# Side-chain substitutions in a minibinder against a Clostridium phosphoesterase

Our target is a phosphoesterase from Clostridium.

Target sequence: MIISVMSDTHLSKHYIKKACSNLTNVDVLIHLGDNVQDIDEIKKYYNGELIYIRGNCDDEKIPSEKTFLLGGKKFFITHGDRYGVKYSMMKLEYRAKELEADIVLFGHTHISQIDFNDGIWYINPGSVSYPRNASNSTAYIEIVDGEIHPKINNL

Starting minibinder sequence: SEDFADLDPEGQALLERVMSISTPENKKRMEMMAKQYKMSPAEKVNLAQMFLAEALEMQAEAAAAQ

Modelled complex:
């Protein structure tokens, strides 16, 4: 199972096009917010399964987080602003443990990150359009034989 | 824009360059982000630099496609 993760696209048609340049093998695309309206632009390049949540700059009617099973793994996805991820991972890690998540996807910081801590993967795809410390990026997650293989794709 | 009135002369020159080569949509994006995130002058300079990079990439890609 192949999953593409994007966040903080901020209405950039240019960088969304670059981020979507090779999605033919992607089973699910996950967008972590800022901005959910970018789903309409993404749909020009990707017709598979889409899962999305709101960011801090999106419509409050859209869910800010979700939990679900995908590839036999429990995902917890959140934009991250609610958990103060710009300042500390502690609240997000506590919530992930409460939920018994296998994988946590978060954004908001505009900084790509892959960590494994206490049996849980924490993955931030960075920002497609406005990175703070690195290249414009997305994340790519492969689940094969019950094993999770995440990587950051620089654009 | 009023959202960028607090930039120094070097920041204003950067902004003028960004505005001269950016699409109308990207100009609006930049203004909205500066306001929405209540950016400081230093953050606005960084934002303008990011939009300059995007505009230059778009120009280079357009030239290569012809």
């Amino acid at each position: 199972m192949i999953i593409s993760v994007m966040s903080d696209t901020h209405l950039s048609k240019h960088y969304i096009k670059k981020a979507c340049s090779n999605l033919t093998n992607v089973d699910v695309l996950i967008h972590l917010g800022d901005n959910v309206q970018d789903i309409d632009e993404i749909k020009k390049y990707y017709n598979g399964e889409l899962i999305y949540i709101r960011g801090n700059c999106d419509d409050e009617k859209i869910p800010s987080e979700k939990t679900f099973l995908l590839g036999g793994k429990k995902f917890f996805i959140t934009h991250g602003d609610r958990y103060g991820v710009k300042y500390s991972m502690m609240k997000l890690e506590y919530r992930a443990k409460e939920l018994e998540a296998d994988i946590v996807l978060f954004g908001h910081t505009h900084i790509s990150q892959i960590d494994f801590n206490d049996g849980i993967w924490y993955i931030n795809p960075g920002s497609v359009s406005y990175p703070r410390n690195a290249s414009n990026s997305t994340a790519y997650i492969e689940i094969v034989d019950g094993e999770i293989h995440p990587k950051i794709n620089n654009l | 824009s009023e959202d960028f009135a607090d930039l120094d002369p070097e920041g204003q020159a950067l902004l003028e360059r960004v505005m001269s080569i950016s699409t109308p949509e990207n100009k609006k994006r930049m203004e909205m982000m500066a306001k929405q995130y209540k950016m400081s002058p230093a953050e606005k300079v960084n934002l303008a630099q990011m939009f300059l990079a995007e505009a230059l990439e778009m120009q280079a890609e357009a030239a290569a496609a012809q």

Nothing here is measured in an experiment: every structure and every effect on binding is a computational prediction.

## Step 1: Met58Glu

Introduced into the binder, Met58Glu gives a lower predicted affinity than the starting design has. The methionine sits on the binder's third helix and rests against target His14. With glutamate there, the complex cannot be modelled reliably, so we have no new contacts to inspect. Presumably a charged tip covers that histidine ring less well than a nonpolar one. The starting design remains the current lead.

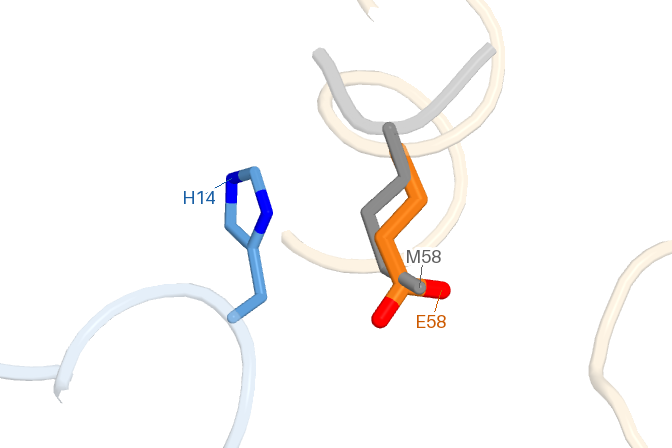
Met58Glu beside target His14, with the old side chain in gray, the new one in orange and the target in blue. Only one of the repeated predictions is pictured each time, with dashes for its possible hydrogen bonds; the description keeps to bonds found in a majority of the models.

## Step 2: Glu25Pro

Glu25Pro likely disfavors complex formation. This glutamate, on the binder's second helix, only grazes target Lys13, and the proline variant has no dependable placement on the target. So faint a contact explains little by itself. Proline may disturb the helix, since it lacks a backbone amide hydrogen, and it also removes a negative charge near the lysine. We keep Glu25.

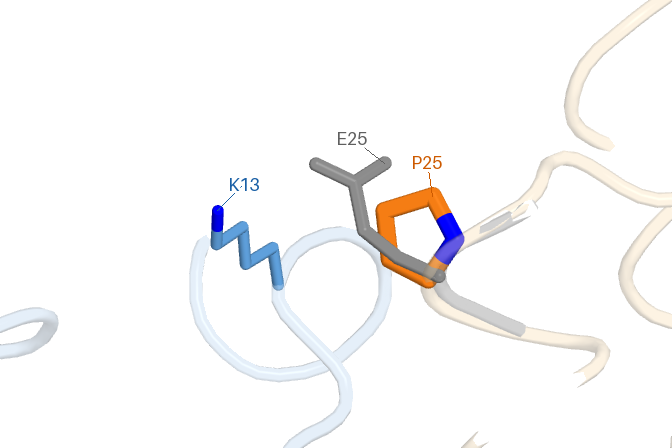
Glu25Pro near target Lys13, with the variant superimposed on the earlier design's pose.

## Step 3: Glu54Lys

What Glu54Lys does, basically, is reduce predicted binding. From the binder's third helix, Glu54 hydrogen-bonds to target Ser12 and lies against target His14 and Tyr15. Lysine reverses the charge and cannot accept a hydrogen bond, and no convincing bound arrangement emerges for it. We can infer that this patch suits the carboxylate, and the current lead stays as it is.

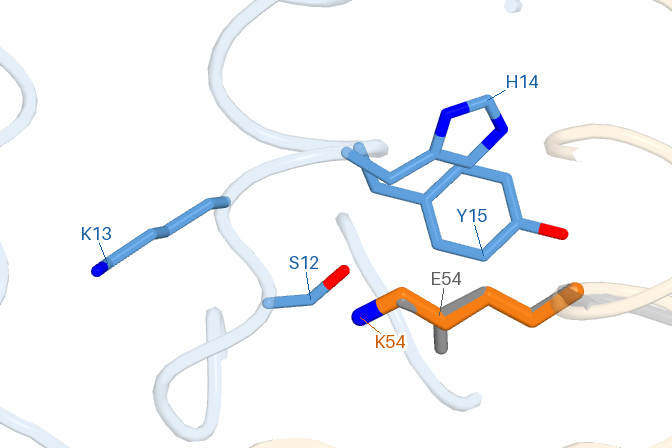
Glu54Lys overlaid on the earlier design's pose, with target Ser12, Lys13, His14 and Tyr15.

## Step 4: Ala53Lys

Introduced into the binder, Ala53Lys gives a predicted affinity that is greatly improved. Alanine, on the third helix, scarcely reaches target Tyr15. Lysine extends to a target loop and hydrogen-bonds to Asn136, while binder Arg29 picks up a hydrogen bond to the backbone of target Leu11.

The likely lesson is about reach: a long side chain with a donor at its tip finds a partner that a methyl group cannot. This variant becomes the current lead.

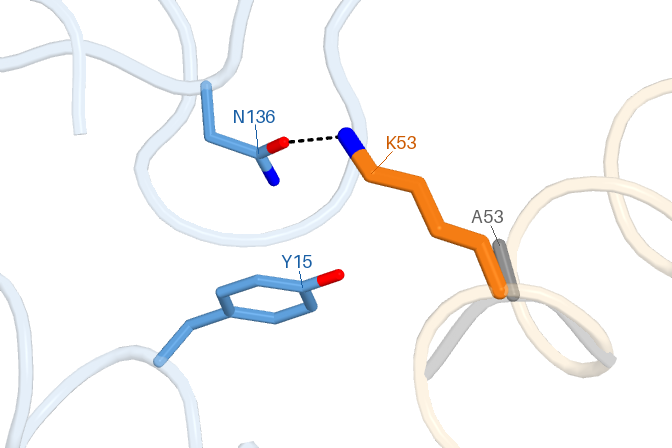
Ala53Lys with target Tyr15 and Asn136.

## Step 5: Leu47Tyr

Leu47Tyr likely disfavors complex formation, and strongly. At this third-helix position, both leucine and tyrosine lean on target Tyr130, so we have to look farther away. Binder Arg29 loses its hydrogen bond to the target's Leu11 backbone, and binder Glu57 loses both its hydrogen bond and its packing with target Tyr15. Perhaps the larger ring shifts the binder enough to loosen distant contacts. Leucine stays.

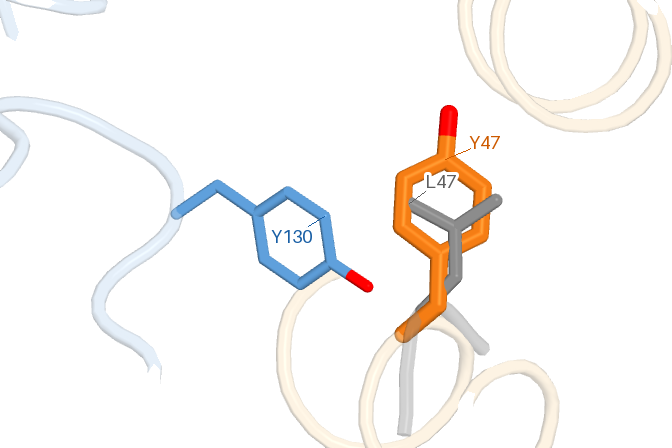
Leu47Tyr next to target Tyr130.

## Step 6: Glu54Ser

What Glu54Ser does is sharply reduce predicted binding. Serine can form hydrogen bonds, but it is uncharged and much shorter than glutamate. It probably cannot reach target Ser12 while also covering His14 and Tyr15. That remains an inference, because the variant's position on the target is uncertain. We stay with the Lys53 design.

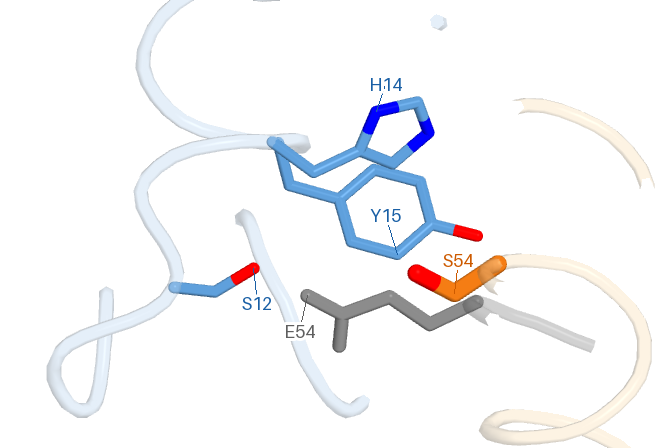
Glu54Ser with target Ser12, His14 and Tyr15.

## Step 7: Asn46Tyr

With Asn46Tyr in the binder, the computed affinity is improved. In the current lead, this third-helix asparagine only brushes target Tyr130. Tyrosine settles against that ring and hydrogen-bonds to the backbone of target Pro131.

There is a price: binder Tyr37 loses its hydrogen bond to target Asp34, and binder Met50 loses contact with Pro131. Apparently a side chain offering both a broad face and a polar tip more than repays it. We carry Tyr46 forward along with Lys53.

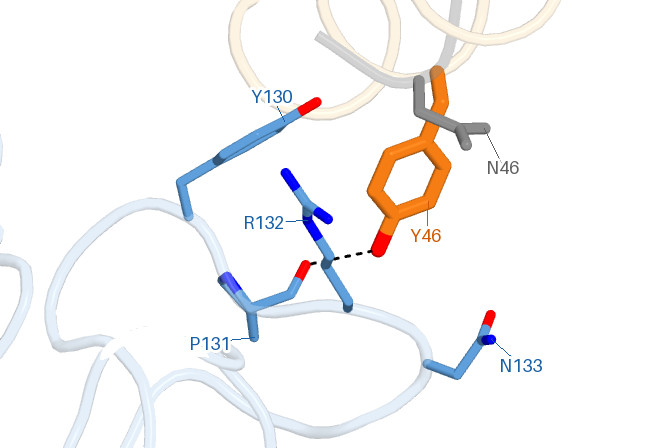
Asn46Tyr beside target Tyr130, Pro131, Arg132 and Asn133.

## Step 8: Glu54Gln

Glu54Gln is predicted to weigh heavily against complex formation. Glutamine has nearly the size and shape of glutamate, so in principle it could reach the same target residues, Ser12, His14 and Tyr15. Yet it yields no trustworthy model of the complex. This suggests that length and polarity are not enough, and that the charged carboxylate itself matters. The current lead is unchanged.

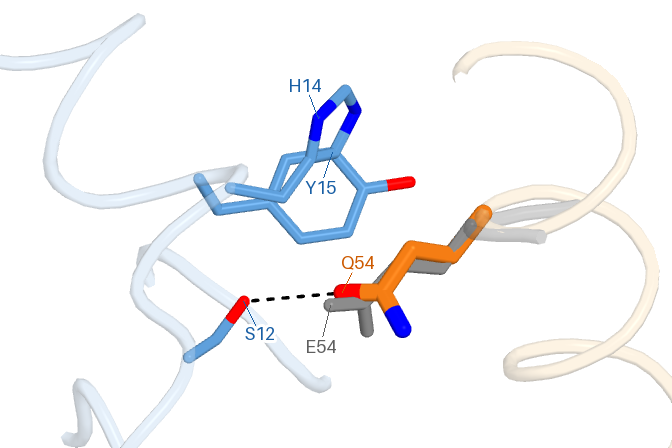
Glu54Gln alongside target Ser12, His14 and Tyr15.

## Step 9: Glu61Tyr

Basically, Glu61Tyr reduces modelled binding. Glu61, toward the end of the binder's third helix, makes only glancing contact with target His14 and Lys18, whereas tyrosine packs against His14. The contacts alone do not explain the decline. One possibility is that a negative charge near Lys18 is worth more than the added packing. We keep the glutamate.

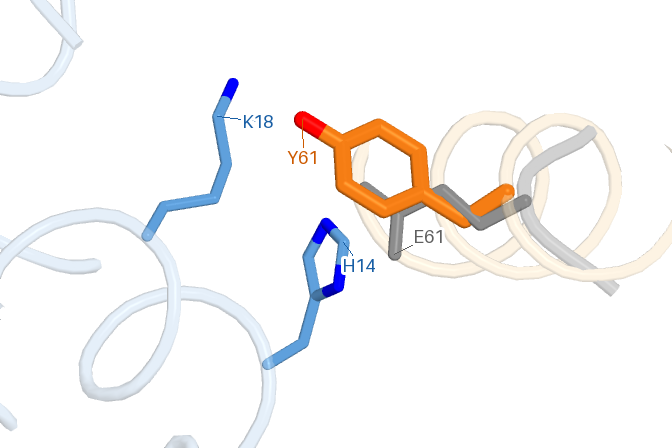
Glu61Tyr with target His14 and Lys18.

## Step 10: Arg29Lys

Introduced into the binder, Arg29Lys gives a predicted affinity that is severely compromised. Arg29, on the second helix, hydrogen-bonds to the backbone of target His10 and lies along Leu11 and Ser12 in the same loop. Lysine keeps the His10 bond but trades that packing for contact with target Tyr130, including a hydrogen bond.

Around it, binder Tyr46 and Leu47 stop packing against Tyr130, Tyr46 gains contacts with target Pro131 and Arg132, and binder Glu25 loses the salt bridge it makes to target Lys13 in the current lead. Positive charge alone seems insufficient to hold this arrangement, so arginine stays.

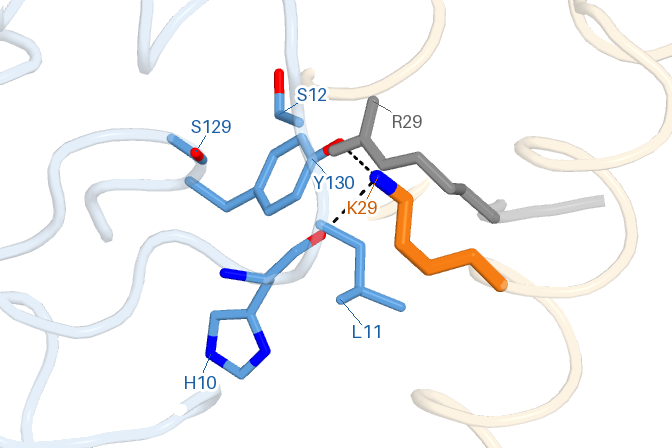
Arg29Lys among target His10, Leu11, Ser12, Ser129 and Tyr130.

## Step 11: Arg29Met

Arg29Met likely disfavors complex formation by a wide margin. Methionine touches target His10 and Leu11, but its side chain cannot donate arginine's hydrogen bond to the backbone. Again binder Tyr46 and Leu47 come off target Tyr130, and binder Glu25 loses its salt bridge.

Binder Phe51 and Glu54 now contact Tyr130, and Tyr46 meets target Arg132, apparently without making up the loss. A long, flexible chain seems no substitute for the guanidinium group, and we set this variant aside.

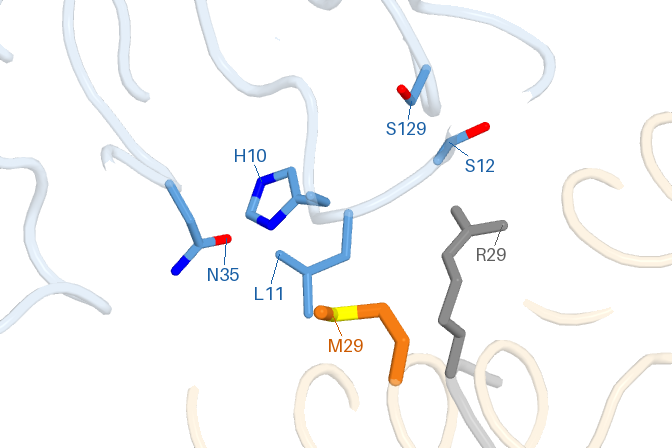
Arg29Met with target His10, Leu11, Ser12, Asn35 and Ser129.

## Step 12: Leu47Glu

What Leu47Glu does, in the prediction, is weaken binding. Glutamate still rests on target Tyr130, as leucine does, and binder Tyr46 even adds contact with target Arg132, so no lost contact accounts for the result. A plausible reason is the cost of drawing a carboxylate out of water to sit against an aromatic ring. The current lead keeps its leucine.

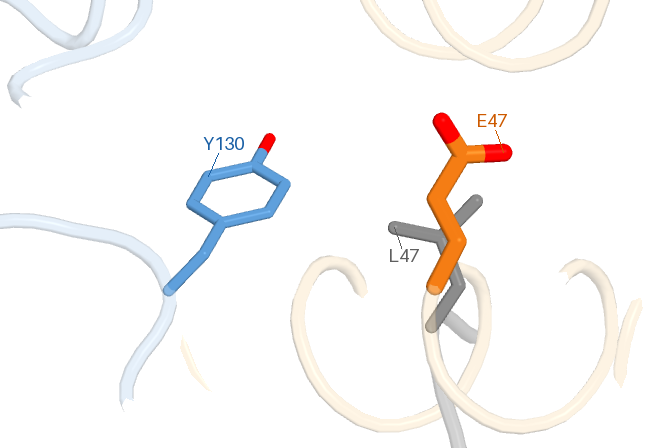
Leu47Glu beside target Tyr130.

## Step 13: Tyr37Met

Placed in the binder, Tyr37Met improves the expected affinity. In the starting design, this second-helix tyrosine hydrogen-bonds to target His10 and Asp34, but in the current lead it merely skims those residues and target Cys57. Methionine packs against His10. Elsewhere, binder Tyr46 gains contact with target Arg132, and binder Glu61 forms a salt bridge with target Lys18.

A flexible nonpolar chain may simply fit here better than a rigid ring that has lost its polar partners. Met37 joins Tyr46 and Lys53 in the current lead.

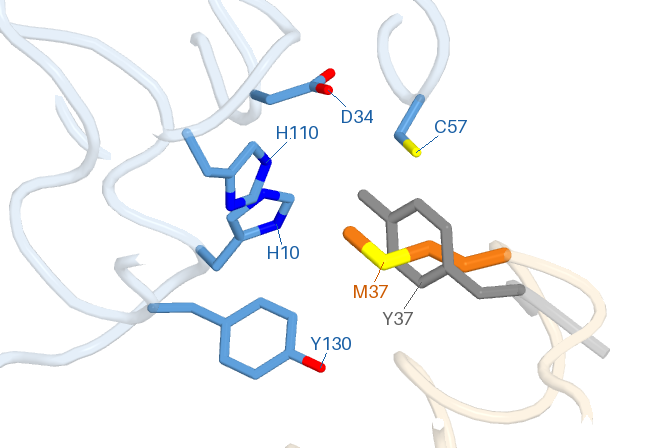
Tyr37Met with target His10, Asp34, Cys57, His110 and Tyr130.

## Step 14: Leu47Trp

Leu47Trp likely makes complex formation much less favorable. Tryptophan keeps leucine's contact with target Tyr130 and also reaches target His10 and His110, while binder Arg29, Tyr46 and Glu54 gain hydrogen bonds to Tyr130 or its backbone.

But consider what goes: binder Met33 loses its packing against His10 and Tyr130, and binder Met37 comes off His10. The bulky indole seems to displace neighbors that serve this surface better. We retain Leu47.

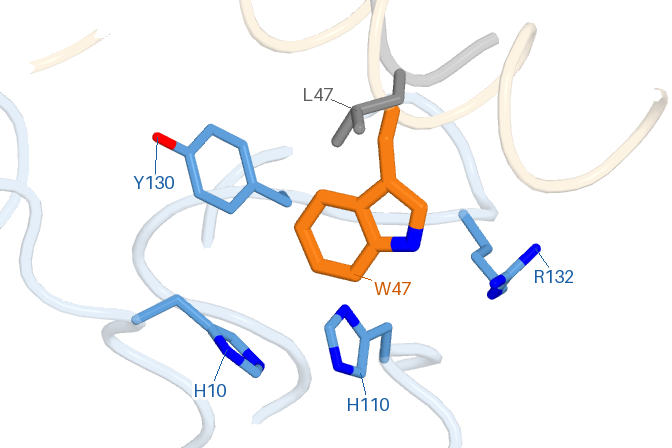
Leu47Trp among target His10, His110, Tyr130 and Arg132.

## Step 15: Arg29His

What Arg29His does, basically, is cut predicted binding steeply. In the current lead, arginine hydrogen-bonds to the backbone of target His10 and Leu11 and rests along Leu11 and Ser12. With histidine, we get no reliable picture of the complex. Shorter and usually neutral, histidine probably cannot engage that backbone in the same way. The substitution is not carried forward.

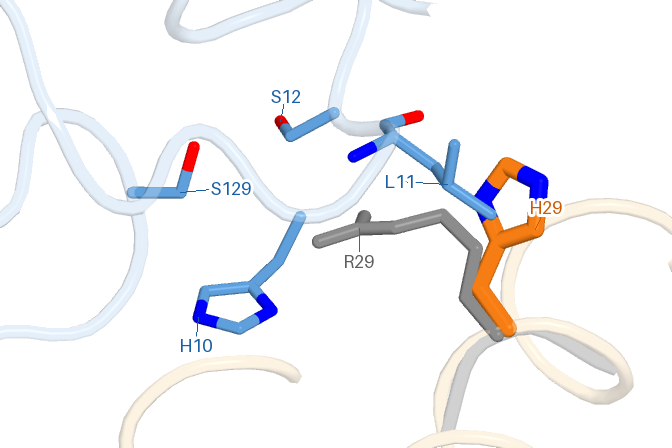
Arg29His with target His10, Leu11, Ser12 and Ser129.

## Step 16: Glu54Tyr

Introduced into the binder, Glu54Tyr gives a far poorer computed affinity. A ring might look like a natural partner for target His14 and Tyr15, with a hydroxyl to offer Ser12, but the variant finds no well-defined place on the target. Like lysine, serine and glutamine, tyrosine lacks the carboxylate, which is the simplest explanation covering them all. Glu54 stays.

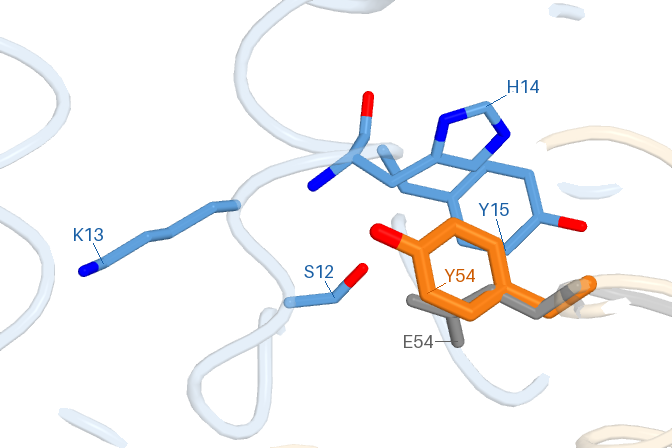
Glu54Tyr superimposed on the earlier design's pose, beside target Ser12, Lys13, His14 and Tyr15.

## Step 17: Arg29Phe

Arg29Phe is expected to disfavor complex formation strongly. Phenylalanine is flat, like arginine's tip, but has no side-chain donor for the backbone of target His10 and Leu11. The modelled complex is too uncertain to tell us where the ring goes. Taken with the other substitutions here, this suggests that the site needs arginine's reach and hydrogen-bonding geometry together. The current lead stands.

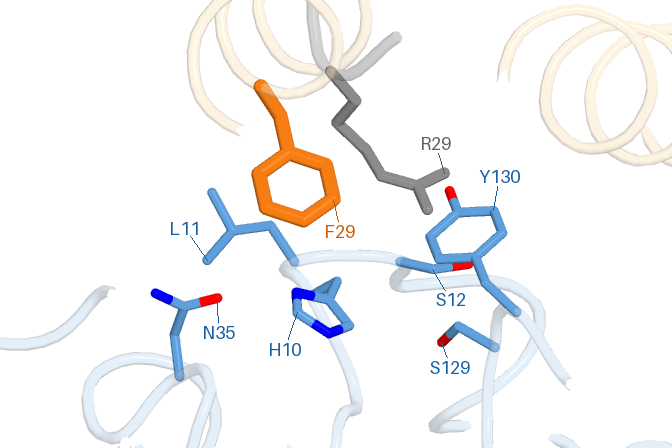
Arg29Phe with target His10, Leu11, Ser12, Asn35, Ser129 and Tyr130.

## What the predictions favor

The best design overall carries Tyr37Met + Asn46Tyr + Ala53Lys. It is predicted to bind far better than the starting design, and its interface is modelled with confidence.

Its sequence: SEDFADLDPEGQALLERVMSISTPENKKRMEMMAKQMKMSPAEKVYLAQMFLKEALEMQAEAAAAQ

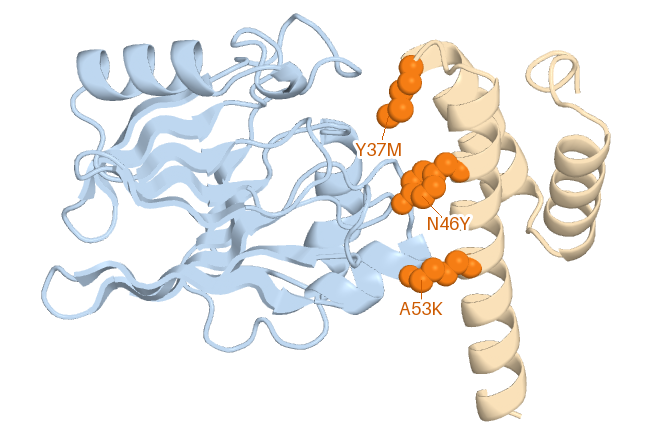
The whole final complex, with the target in pale blue, the binder in pale orange and the side chains from Tyr37Met + Asn46Tyr + Ala53Lys as orange spheres.

So what does this target want from a binder? Above all, the predictions favor arginine at binder position 29, bonding to the backbone of target His10 and Leu11, and glutamate at 54, meeting target Ser12, His14 and Tyr15. Every replacement tried at either position fares worse.

Around target His10 and Tyr130, they favor moderately sized nonpolar side chains: binder Met33, Met37, Met39, Leu47 and Met50, although only positions 37 and 47 are varied here. They also favor longer reach from binder positions 46 and 53, with a tyrosine spanning target Tyr130 to Arg132 and a lysine bonding to target Tyr15 and Asn136.

Along the target's helix, the favored partners are largely acidic. Binder Glu25 pairs with target Lys13, binder Glu57 and Glu61 pair with target Lys18, and binder Met58 covers target His14.

On the binder, the predictions argue against proline at 25, glutamate at 47 or 58, large aromatic rings at 47 and tyrosine at 61. They argue strongly against even the mild-looking exchanges of lysine for Arg29 and glutamine for Glu54.